# Substitutions in a minibinder for a Priestia dehydratase domain

A phenylalanine on a β-strand marks the site on our target, a FAS1-like dehydratase domain-containing protein from Priestia.

Target: MIDGKFSILITKQDVQEYANSVNEKEGIYFSEEDAKQHGFASIPLPPSMPFLFLKPKEVLFHGVVHRTQSFDYNQPLYIDTNYMCEYTFKEVKRRHGYIFYEQKLTIFSEKGNQVATCSSTLIKGERE

Starting 63-residue minibinder: MTADQVALLAEKARREAERQFRRLVRALGSDDLEMEQRFRLEVDDDGGDYSFSALITYGPRRR

All structures and binding changes here are computed predictions, not measurements. Each round makes substitutions in the reference, the best binder so far, and is judged against it.

## Round 1

Problem: The starting design has no reliably modelled contacts. Is I56N/Y58Q, in its second strand, predicted to be harmful or helpful to the complex?

Solution: Harmful. Placement stays uncertain, so contacts cannot explain it, though losing two hydrophobic, strand-favoring residues may matter.

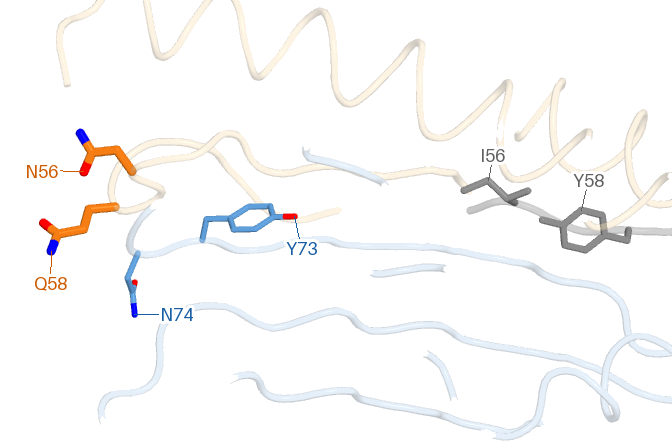
I56N/Y58Q near target Y73 and N74, with the old binder overlaid on the new pose, old side chains gray, new ones orange and target residues blue. The close-ups each come from a single predicted structure, whose polar contacts are dashed; the text goes by what most predictions agree on, which may be fewer bonds.

## Round 2

Problem: How does F52E/T57E, which adds two carboxylates to the same strand, change predicted affinity?

Solution: It probably lowers it. No dependable pose emerges, and the two effects cannot be separated.

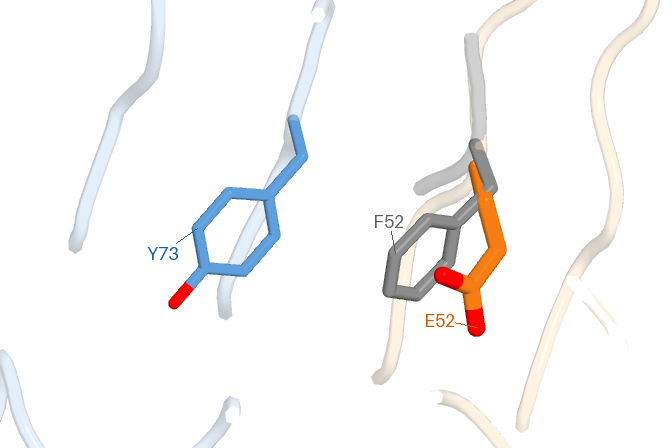
F52E beside target Y73.

## Round 3

Problem: M1I/F52E alters the binder's N-terminal loop and second strand. Is it expected to hold the target as well as before?

Solution: No, less well, again without a settled pose. Both variants carrying F52E fare worse, suggesting that the aromatic ring is useful, although neither tests this alone.

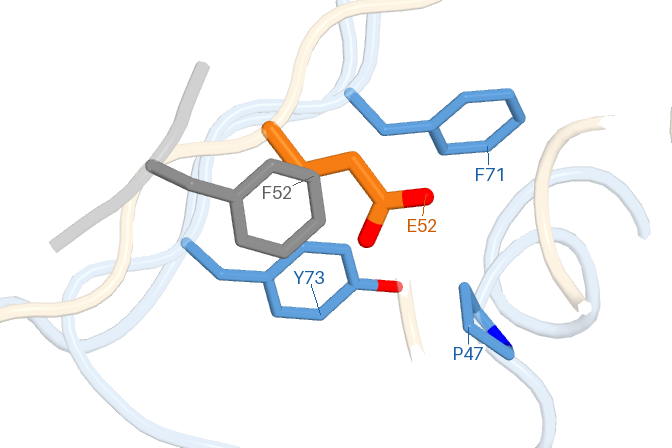
F52E with target P47, F71 and Y73.

## Round 4

Problem: R19E reverses a charge in the binder's first helix, where the arginine's contacts are unknown. How would you summarise the predicted consequence?

Solution: Enhanced binding, making this the reference. The binder now has a defined placement, with E19 against target V22 and N23. E19 forms no salt bridge to the target, so it may instead steady the helix by complementing binder R15 and R23, each a turn away.

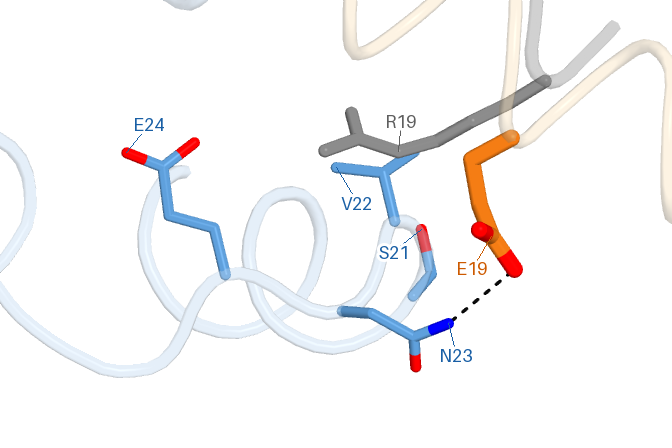
R19E with target S21, V22, N23 and E24.

## Round 5

Problem: In the helix, L9 nestles against target F40, P47 and P76, while R15 forms a salt bridge with target E24 and a hydrogen bond to the N23 backbone. Is L9Q/R15K modelled as a weaker or stronger partner?

Solution: Much weaker, it appears, and the pose becomes uncertain. Glutamine may suit the nonpolar patch poorly, and lysine may not reproduce arginine's hydrogen bonding. Either could be responsible.

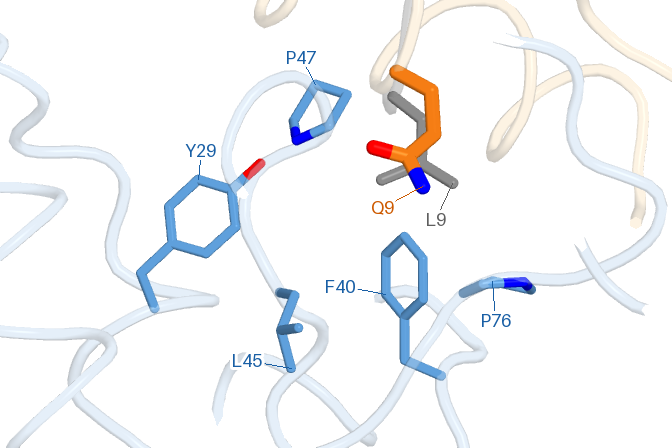
L9Q among target Y29, F40, L45, P47 and P76.

## Round 6

Problem: L9G alone removes the side chain touching target F40, P47 and P76. How would you rate it for predicted binding: helps, hurts, or neutral?

Solution: It hurts badly, leaving no reliable pose. Glycine probably sacrifices both hydrophobic packing and helix stability.

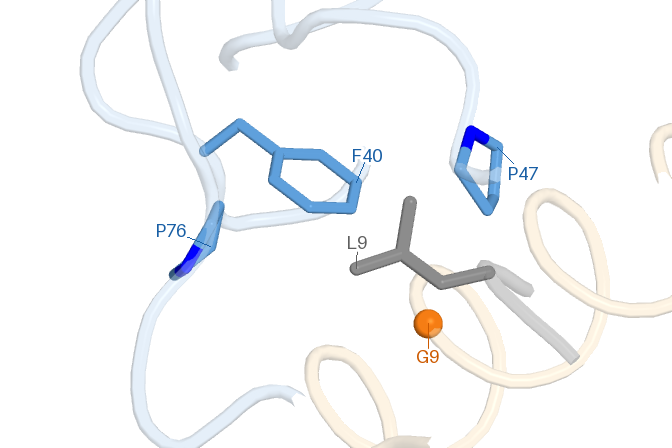
L9G overlaid on the earlier pose, with target F40, P47 and P76.

## Round 7

Problem: Helix residue A13 touches target P47 and F71, and strand residue I56 pairs backbone to backbone with target Q69. Is A13I/I56H harmful or helpful to the modelled complex?

Solution: Neither; it is roughly neutral, and the reference stands. I13 additionally reaches target S48, while H56 keeps the pairing and meets target F71. Losses elsewhere, including binder F52's contact with target F71, may offset these gains.

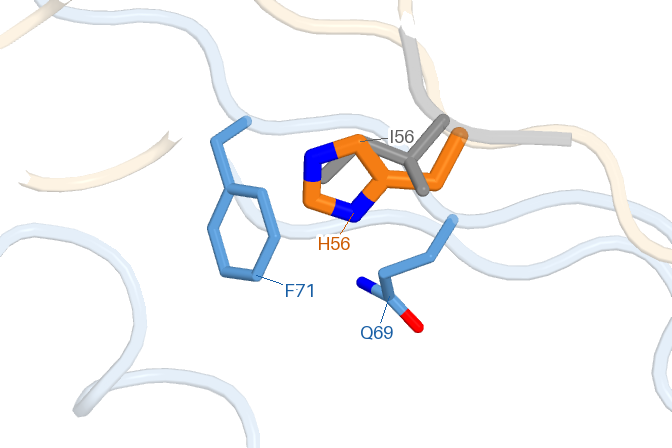
I56H with target Q69 and F71.

## Round 8

Problem: T57, in the binder's second strand, rests on target T68. How does T57S change computed affinity?

Solution: It probably leaves it unchanged, and is not kept. Serine only grazes target R67 and T68, so threonine's methyl group seems to contribute little.

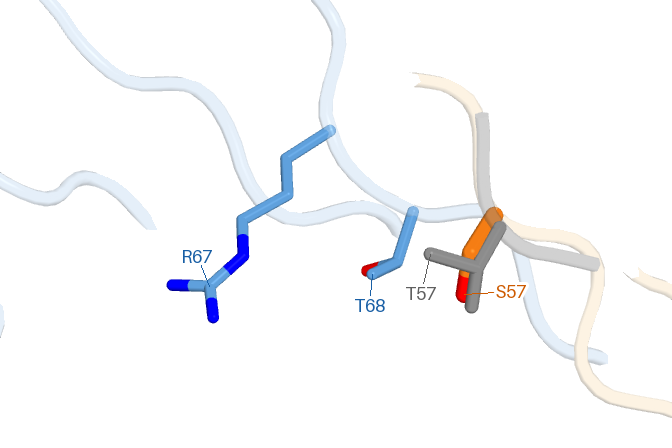
T57S beside target R67 and T68.

## Round 9

Problem: On that strand, L55 brushes target T68, Q69 and S70. Is the L55H variant predicted to hold on as well as before?

Solution: Yes, about as well, so the reference stays. Histidine lies against target T68 and hydrogen-bonds to S70, but that bond may merely replace one with water.

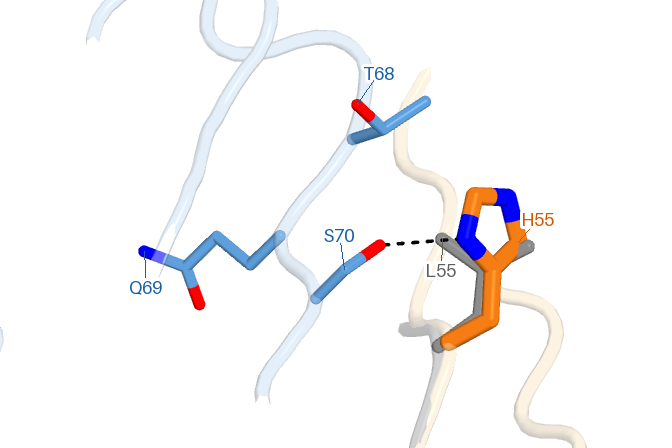
L55H with target T68, Q69 and S70.

## Round 10

Problem: Helix residue R23 donates a hydrogen bond to the backbone of target S21. What, in brief, is the expected consequence of R23I?

Solution: Essentially unaltered binding, and R23 stays. Isoleucine scarcely reaches S21 and its side chain cannot make the bond, which therefore looks dispensable.

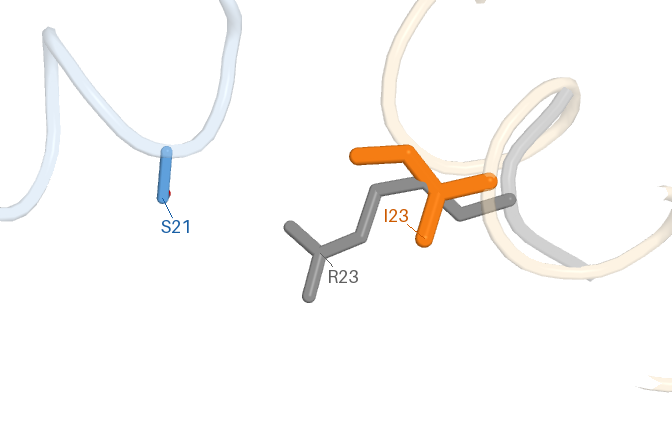
R23I near target S21.

## Round 11

Problem: Strand residue A54 sits against target F71, and its backbone hydrogen-bonds with target S70 and F71. Is A54K predicted to make a weaker or stronger partner?

Solution: Weaker, it appears, with no trustworthy placement. A long, charged side chain probably fits poorly beside the aromatic ring and may disturb strand pairing.

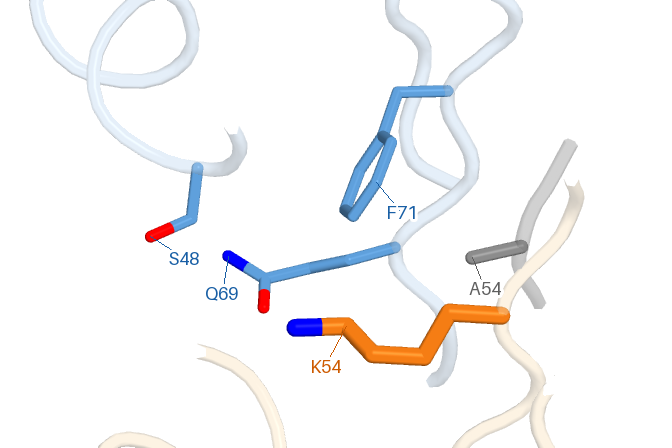
A54K overlaid on the earlier pose, with target S48, Q69 and F71.

## Round 12

Problem: Helix residue E16 contacts target V22 and P46 and hydrogen-bonds to Y29 and to both the side chain and backbone of S48. Binder I56 pairs with target Q69. Should the prediction rate E16R/I56T as helping, hurting or neutral?

Solution: It hurts, and the pose is no longer clear. Arginine cannot replace glutamate as a hydrogen-bond acceptor, a plausible cause, although I56T may contribute.

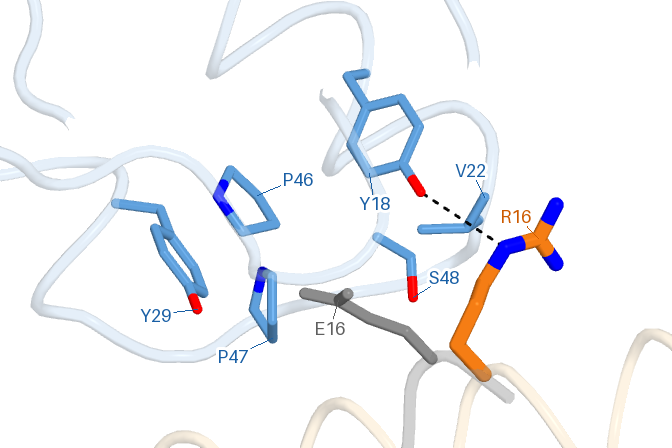
E16R among target Y18, V22, Y29, P46, P47 and S48.

## Round 13

Problem: In the helix, K12 forms a salt bridge with target E24 and lies along I28, Y29 and P47. Binder A13 touches target P47 and F71. Is K12S/A13L harmful or helpful to the predicted complex?

Solution: Very helpful, and it becomes the reference. S12 gives up the salt bridge but hydrogen-bonds to target Y29, while L13 covers target P47, S48 and F71. Binder E16 loses its bond to Y29 and now touches target P47 and the like-charged E24. Leucine may fill the space better while serine lets the helix settle, but neither can be credited alone.

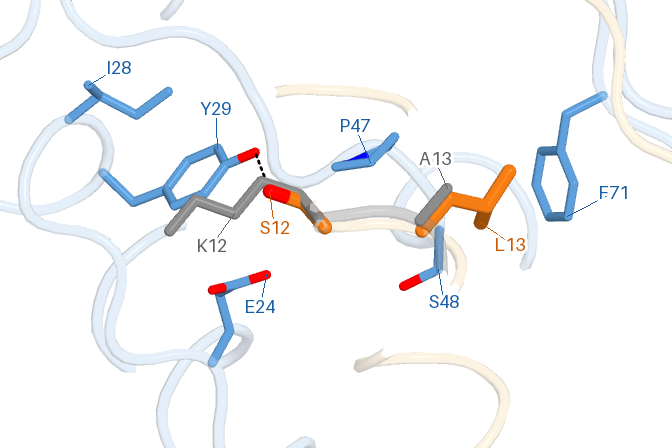
K12S/A13L with target E24, I28, Y29, P47, S48 and F71.

## Round 14

Problem: P60, late in the binder's second strand, makes no lasting target contact. How does P60Y change predicted affinity?

Solution: It probably raises it greatly, and is carried forward. Y60 leans on target V65 and hydrogen-bonds to the H66 backbone. Binder Y58 gains packing against target R67, and binder S53 a hydrogen bond to target D72. Removing proline may regularise the strand while the ring extends the interface.

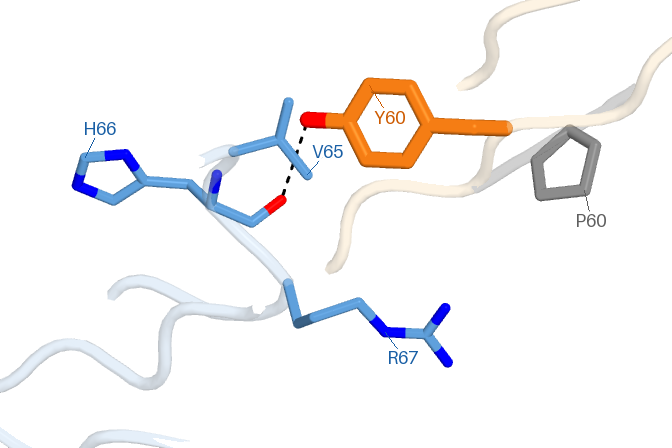
P60Y with target V65, H66 and R67.

## Round 15

Problem: Q37, in the binder's first strand, has no consistent contact with the target. Does the Q37M variant hold on as well in the prediction?

Solution: No, less well. Methionine makes no steady contact either, yet binder S53 loses its bond to target D72, and binder I56 its packing against target F71. The effect seems indirect, and local contacts do not explain it.

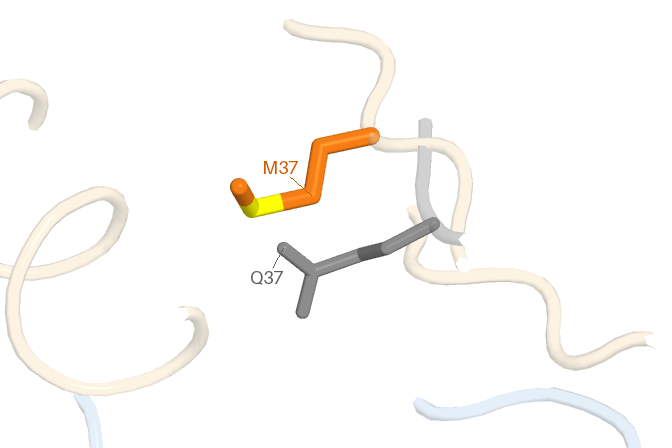
Q37M, with the old binder overlaid on the new pose and no target residue near enough to draw.

## Round 16

Problem: Helix residue L9 now touches target F40 and P76, while strand residue T57 skims target R67 and T68. How would you sum up the computed consequence of L9Y/T57D?

Solution: Reduced binding. Y9 leaves F40 but contacts target Y29, P44, P47, Y73 and P76, and hydrogen-bonds to the L45 backbone. D57 remains peripheral. Losing the F40 contact, or placing aspartate in a strand, may outweigh the added contacts.

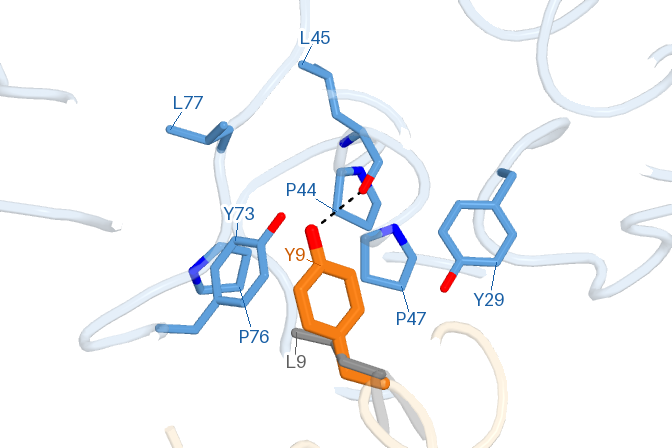
L9Y among target Y29, P44, L45, P47, Y73 and P76.

## What the target wants

The best design of the series carries K12S/A13L/R19E/P60Y and is predicted to bind far better than the start.

Final design: MTADQVALLAESLRREAEEQFRRLVRALGSDDLEMEQRFRLEVDDDGGDYSFSALITYGYRRR

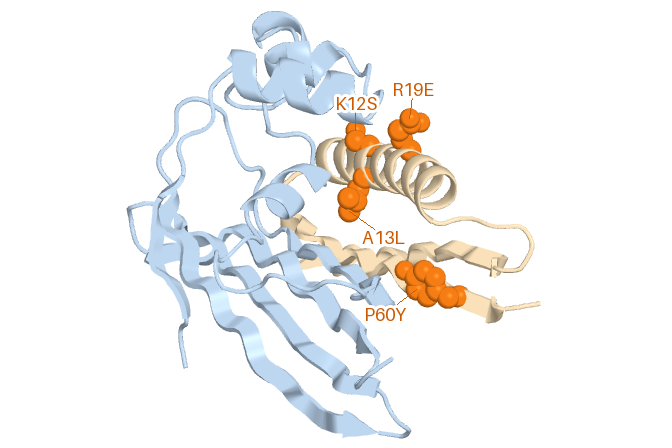
The final complex, with the target pale blue, the binder pale orange and side chains that differ from the start as orange spheres.

The predictions favor a helix and a strand working together. On the binder helix, they favor aliphatic side chains at L9, against target F40 and P76, and at L13, against target P47 and F71, the latter alongside a small, polar S12. E16 supplies a hydrogen-bond acceptor for target S48, and glutamate is preferred to arginine at position 19.

On the binder strand, F52, A54, I56 and Y58 pair through their backbones with target Y73, F71, Q69 and R67, and Y60 extends the interface to target V65. The predictions favor aromatic or hydrophobic residues here, with a small one at 54. Binder positions 23, 55 and 57 each tolerate some change.

They argue against glycine at binder position 9, lysine at 54, proline at 60 and methionine at 37. Glutamine or tyrosine at 9, arginine at 16 and acidic residues at 52 or 57 also look unfavorable, though these were tested only alongside other substitutions.